The binder covered a largely helical surface of an IS5 family transposase from Halobacteria, where hydrophobic side chains lay among charged and polar ones. Structures and effects on binding were all computed, so they are presumably reasonable estimates, but none was measured.

Target sequence: MASLRRLAWMCRNLAKQHVDDPDVPAAPDGADGYAQWTQIALILFRVELEKSLRETEDYLNEMPGVLAVFDLDEAPHYSSFCRWENEYRMRELRRLLRA

Starting binder, the first baseline: SEKEELLEEAKEIMEKLKEKAREVDEEIEEIKKEGDGDDGEDELDKARMKLTKLLFAIVFAKRILKNPEKFSEDEIKAQLEYFKRLLN

This is the structural model for those sequences.
Amino acid sequence: MASLRRLAWMCRNLAKQHVDDPDVPAAPDGADGYAQWTQIALILFRVELEKSLRETEDYLNEMPGVLAVFDLDEAPHYSSFCRWENEYRMRELRRLLRA
Amino acid sequence: SEKEELLEEAKEIMEKLKEKAREVDEEIEEIKKEGDGDDGEDELDKARMKLTKLLFAIVFAKRILKNPEKFSEDEIKAQLEYFKRLLN
């Protein structure tokens, strides 16, 4: 619990730096009403946990203290994670391959 | 100085991260061609997570190199150690 909250704070801080830097691509605006930093923080959280999309949703819903770090009352549906990660990956990969 | 040496190392590591990201991207394409079913989906997801980490690391390395005054030597060292682990 404490180590997961610490990880969540790290992801939050990195994500907010990520969207506040004009030279760093942000994740796409969420049609579901999630802030860009929240989407990025959750992507980072999942990849650092190395858990599946569904496991990450289940973990977040079991830990309200962690959800609160992301300013959430409940976890996003795992399909939202999937969409955000695919969009982030495609955009950054295209930037990498064109350079 | 020590900071200048760390920044040169960051440049070298960033180029290695880019090469590794291209390799993992190719691996993803091979998995997509061969994988059907649950086993292929798990392998694909693991490779996609690795690529996502590599892409974030490249972005963080670029930020360090663009604004080195915003990062202490200890912060740069810690991030470089993380980047090196991703290259395994």
């Amino acid at each position: 619990m404490a180590s997961l909250r610490r990880l969540a704070w790290m992801c939050r801080n990195l994500a907010k730096q990520h969207v506040d830097d004009p030279d760093v691509p942000a994740a796409p605006d969420g049609a579901d009403g999630y802030a860009q930093w929240t989407q990025i923080a959750l992507i980072l959280f999942r990849v650092e946990l190395e858990k599946s999309l569904r496991e990450t949703e289940d973990y977040l819903n079991e830990m309200p203290g962690v959800l609160a770090v992301f300013d959430l009352d409940e976890a996003p549906h795992y399909s939202s994670f999937c969409r955000w990660e695919n969009e982030y990956r495609m955009r950054e990969l295209r930037r990498l391959l064109r350079a | 100085s020590e900071k200048e040496e760390l920044l040169e190392e960051a440049k070298e590591i960033m180029e290695k991260l880019k090469e590794k990201a291209r390799e993992v991207d190719e691996e993803i394409e091979e998995i997509k061609k061969e994988g059907d079913g649950d086993d292929g989906e798990d392998e694909l997801d693991k490779a996609r997570m690795k690529l996502t980490k590599l892409l974030f690391a490249i972005v963080f390395a670029k930020r360090i190199l663009k604004n080195p005054e915003k990062f202490s030597e200890d912060e740069i060292k810690a991030q470089l150690e993380y980047f090196k682990r991703l290259l395994n």

Residues belong to the binder unless marked as the target's.

## Design 1

Mutant E41->Q + R63->N + E75->Q showed greatly enhanced predicted binding and became the baseline. On helix 2, R63 had bonded to target Q17 and D21, whereas the shorter, neutral N63 hydrogen-bonded to target H18, which F60 now also touched. Q75 grazed target Q17, and position 41 stayed out of contact. The closer fit around target H18 may have helped, although no replacement was tested alone.

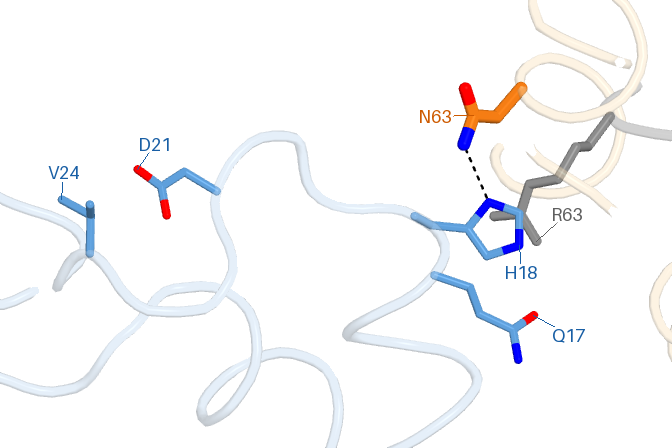
R63->N near target Q17, H18 and D21, with the old side chain gray, the new one orange and target residues blue. Each close-up shows one of several predicted models, with close polar atoms joined by dashes; only those that persist from model to model count as bonds in the text.

## Design 2

Variant K18->E + D25->M + M49->L gave a predicted affinity loss. On helix 1, E18 still met target L96, and M25 added that residue to its contact with target L93. On helix 2, L49 kept target V47 and E50 but missed R46, which also lost its salt bridge to D45. Loosening there may have outweighed the added hydrophobic contact.

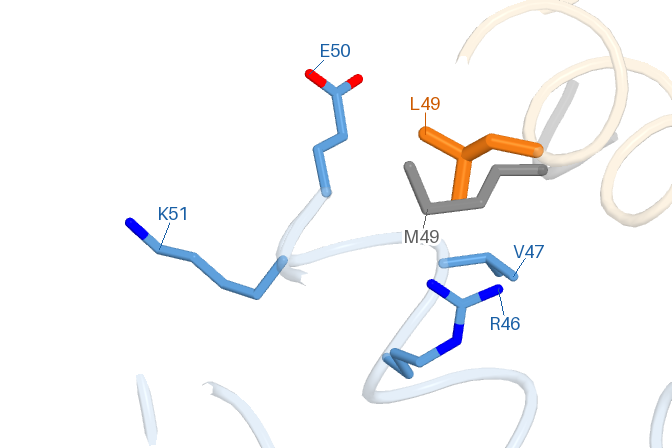
M49->L beside target R46, V47, E50 and K51.

## Design 3

With R48->I + M49->I + L55->F in place, the binder was predicted to underperform the baseline. I48 removed a like-charge pairing with target R89 but scarcely reached it, and I49 lost target R46. The larger F55 gained target P25 and W84 while losing R89. Helix 1 traded target L93 and L96 for L97, suggesting that the ring displaced existing packing.

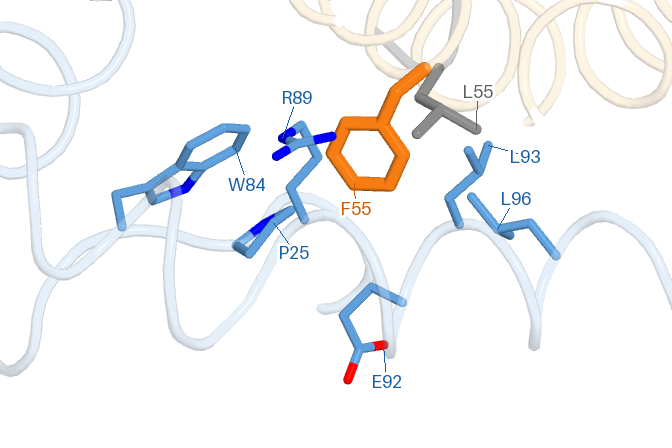
L55->F among target P25, W84, R89, E92, L93 and L96.

## Design 4

Mutant F56->A + E73->N + Q79->N showed enhanced predicted binding and became the baseline. F56 had lain against target I40, I43, L44 and Y88, of which A56 kept only Y88. However, F60 now reached target I40, and Y82 gained target M10 and L14, so removing a ring may have let others settle. On helix 3, N79 gave up target L14 but preserved the hydrogen bonds to target Q17 and H18. Position 73 remained off the interface.

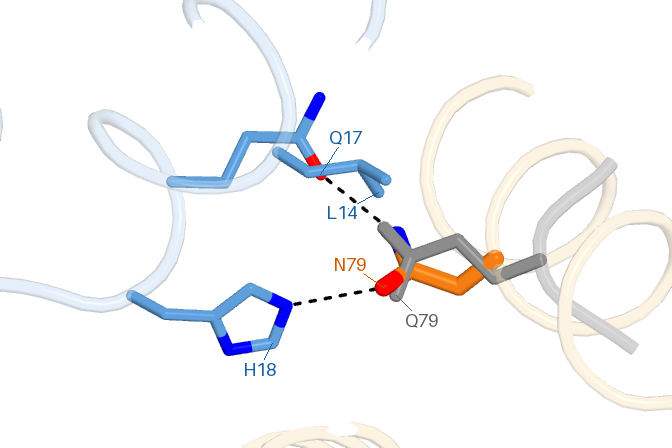
Q79->N beside target L14, Q17 and H18.

## Design 5

Variant K18->R + L51->F + Q75->E gave a large predicted affinity loss. R18 and E75 kept their partners, target L96 and Q17. L51 had spanned target R89 and L93, but F51 reached only R89, and L55 also lost target L93. A rigid ring may have fitted this patch less well than leucine.

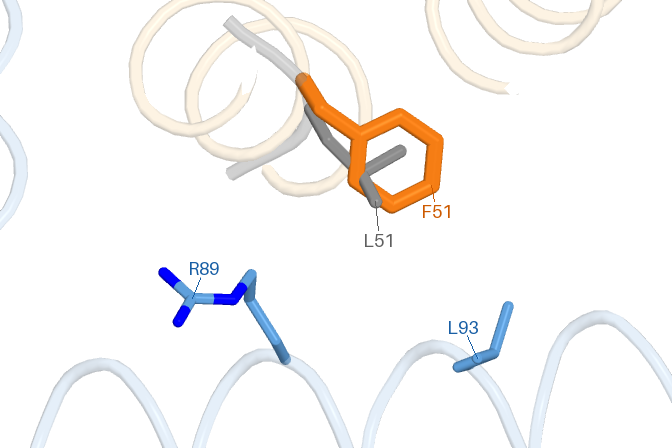
L51->F beside target R89 and L93.

## Design 6

With R48->W + L51->Y + K53->Y in place, the binder was predicted to fall far below the baseline, and no reliable pose emerged. The original helix 2 residues had covered target R89, L93, V47 and E48, with K53 forming a salt bridge to target E50. The aromatics removed that charge pair and may have crowded the interface.

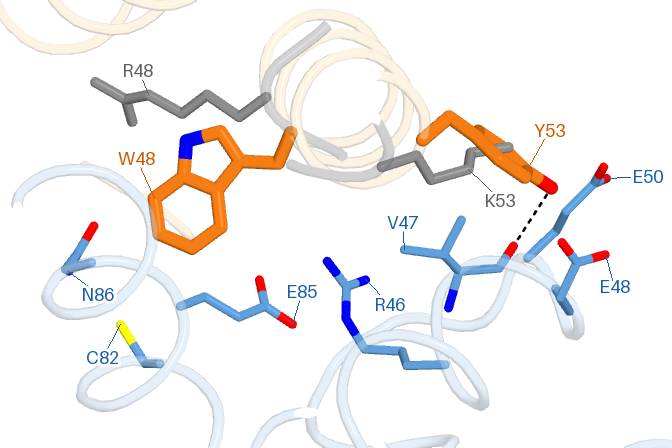
K53->Y and R48->W with target R46, V47, E48 and E50 among the residues drawn.

## Design 7

Mutant M49->R + F60->R + Y82->V showed sharply diminished predicted binding and a shifted pose. R49 brought positive charge next to target R46 and lost target V47 and E50. R60 exchanged target H18, I40 and L44 for L14, while V82 lost all steady contact. Charge repulsion and the removal of aromatic packing were both plausible causes.

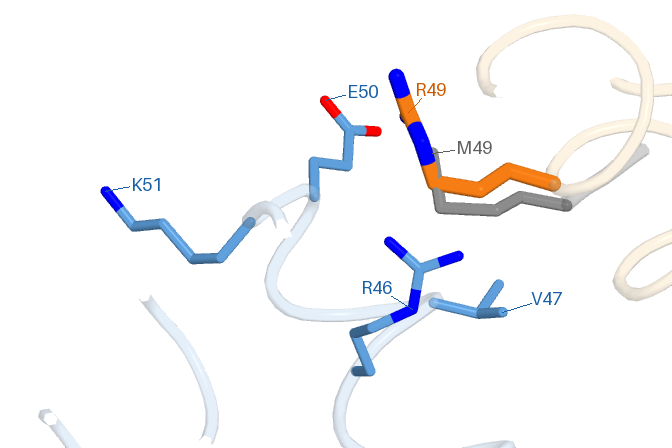
M49->R near target R46, V47, E50 and K51.

## Design 8

Variant D25->L + K53->Y + Q75->D gave a large predicted affinity loss, and the binder could not be placed with confidence. D25 had touched target L93, and Q75 target Q17. As in design 6, tyrosine could not supply the positive charge of K53 beside target E48 and E50, though the other replacements may have contributed.

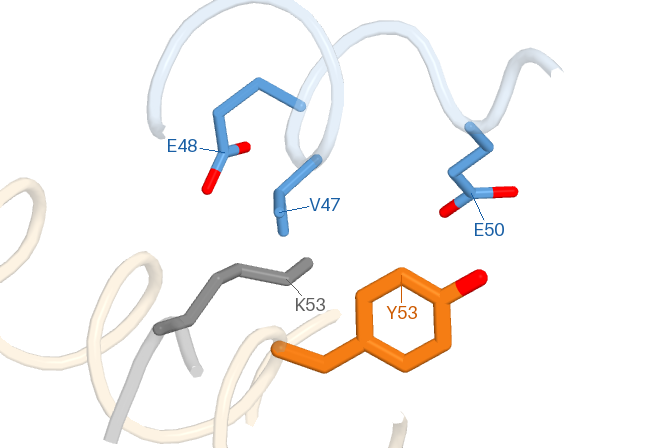
K53->Y near target V47, E48 and E50.

## Design 9

With R22->F + L55->R + Y82->L in place, predicted binding fell far short of the baseline, again without a dependable pose. R22 and L55 had both contacted target L96, and L55 also target R89, E92 and L93. Arginine presumably suited this leucine-rich patch poorly, while L82 lacked the ring that had rested against target M10 and L14.

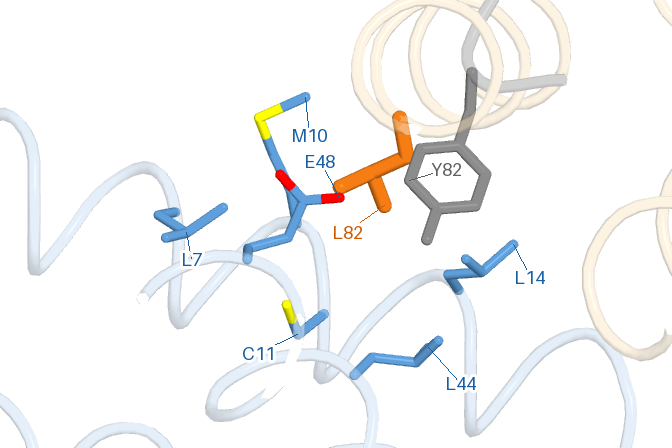
Y82->L near target M10, L14, L44 and E48.

## Design 10

Mutant D25->S + I58->F + Q75->R showed strongly diminished predicted binding. S25 retained target L93, and R75 only brushed target Q17. F58 engaged target L96 more fully than isoleucine had and reached target A99. However, R22, L51 and A56 lost target L96, L93 and Y88, respectively, so the added bulk may have unseated its neighbors.

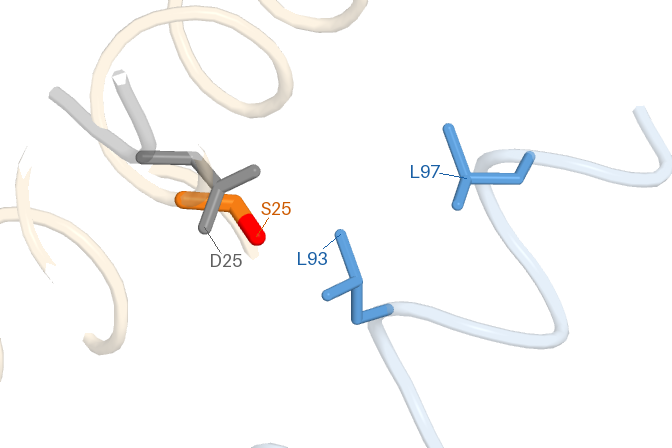
D25->S beside target L93 and L97.

## Design 11

Variant G37->S + R48->K + Y82->F gave approximate parity in predicted affinity and was not carried forward. Loop position 37 made no steady contact, and K48 lay against target R89 as arginine had. F82 kept target L14 but lost target M10 and the hydrogen bond to target E48, which instead paired with R85. The hydroxyl therefore seemed dispensable, perhaps because that salt bridge compensated.

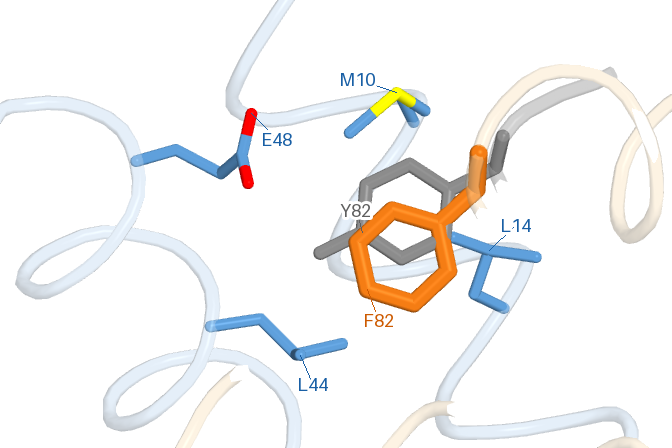
Y82->F near target M10, L14, L44 and E48.

## Design 12

With D39->E + Y82->R + L86->V in place, the binder was predicted to perform far worse than the baseline. Position 39 stayed out of contact, and V86 lost a marginal contact with target E48. R82 formed a salt bridge to that glutamate but left target M10 and L14, and the bond from N63 to target H18 disappeared. Charge pairing apparently could not substitute for the ring.

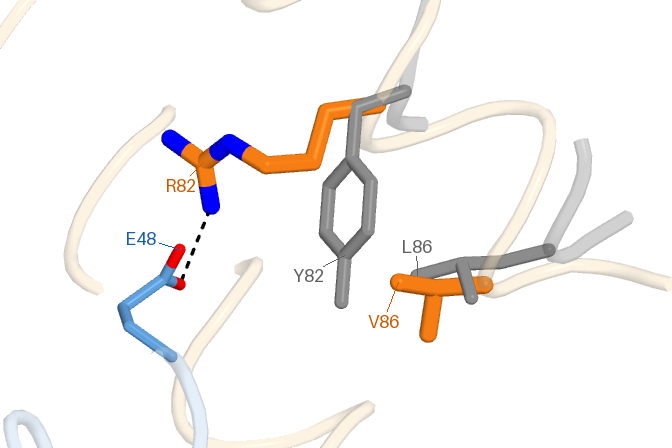
Y82->R and L86->V beside target E48, with the old binder laid onto the new pose.

## Design 13

Mutant D25->M + K53->H + N79->Y showed greatly diminished predicted binding, with no trustworthy pose. Histidine, shorter than lysine and mostly neutral, was unlikely to sustain the salt bridge to target E50. Tyrosine replaced the small amide that had bonded to target Q17 and H18. The effect of M25, at the position facing target L93, could not be separated.

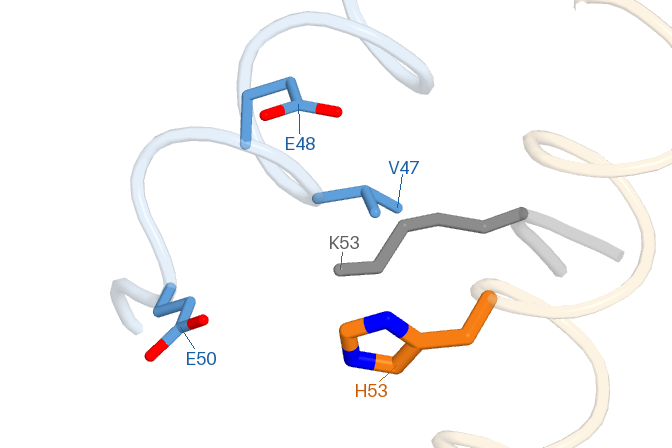
K53->H near target V47, E48 and E50.

## Design 14

Variant M49->W + A56->Y + V59->Y gave a large predicted affinity loss. W49 exchanged target R46 for K51. Y56 reached well beyond target Y88 and hydrogen-bonded to the backbone of target P25, while Y59 left target E92 and bonded to the backbone of target H18. Helix 1 meanwhile lost target L93 and L96, suggesting that the rings wedged it away.

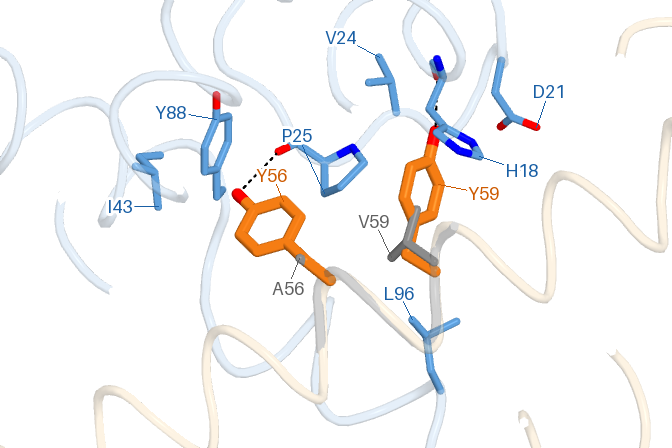
A56->Y and V59->Y among target H18, V24, P25, I43 and Y88.

## Design 15

With R22->K + K53->E + K70->H in place, the binder was predicted to trail the baseline by a wide margin, and its pose moved. K22 kept target L96, but H70 lost a loop hydrogen bond to the backbone of target V19. E53 retained only target V47, and M49 lost its partners. Repulsion from target E48 and E50 probably contributed.

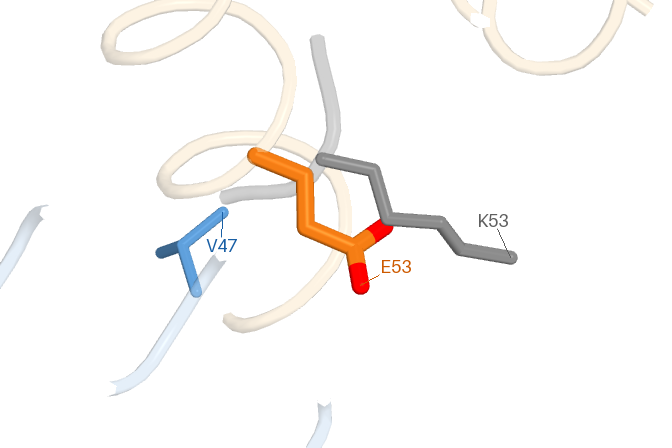
K53->E beside target V47, with the old binder laid onto the new pose.

## Design 16

Mutant D25->Y + A56->V + F71->S showed sharply diminished predicted binding. Y25 added target L97, and V56 added target L44. In the loop, however, S71 lost the contacts F71 had made with target Q17 and H18. Uncovering those residues may have cost more than the new packing supplied.

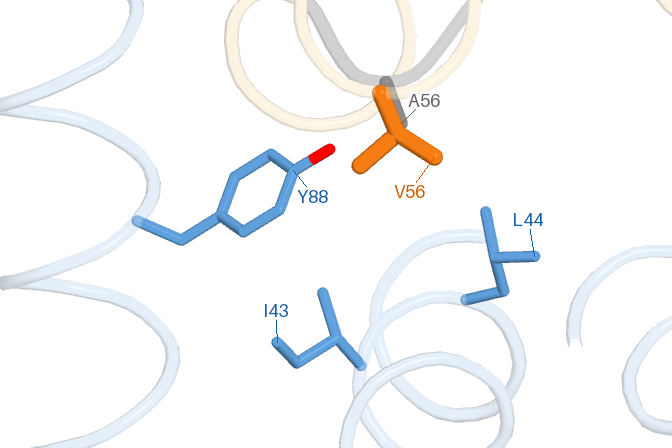
A56->V near target I43, L44 and Y88.

## What the predictions favored

Design 4 was the best overall, with a confidently modelled interface and far stronger predicted binding than the start. It carried E41->Q + F56->A + R63->N + E73->N + E75->Q + Q79->N.

Final sequence: SEKEELLEEAKEIMEKLKEKAREVDEEIEEIKKEGDGDDGQDELDKARMKLTKLLAAIVFAKNILKNPEKFSNDQIKANLEYFKRLLN

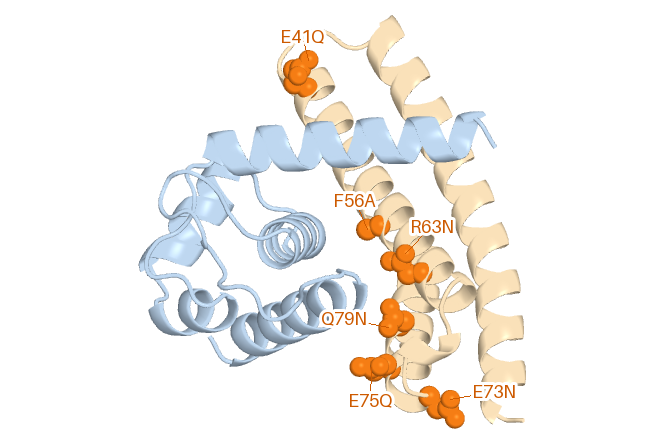
The final complex, with the target pale blue, the binder pale orange and side chains that differ from the start as orange spheres.

Because replacements were always combined, preferences at single positions remained inferences. Around target Q17 and H18, the predictions favored neutral amides at 63, 75 and 79, supported by F71. The hydrophobic surface from target M10 and L14 to I40 and L44 suited F60 and an aromatic at 82, either tyrosine or phenylalanine, with a small alanine at 56 against target Y88.

Target R46, V47, E48 and E50 were best served by flexible M49 and positively charged K53; every design that changed either fared worse. The patch around target R89, L93 and L96 favored leucines at 51 and 55, flanked by K18, R22 and D25, with arginine or lysine at 48. The predictions argued against extra aromatic bulk along helix 2, charge in place of the packing residues, and new contacts gained at the expense of helix 1's hold on target L93 and L96.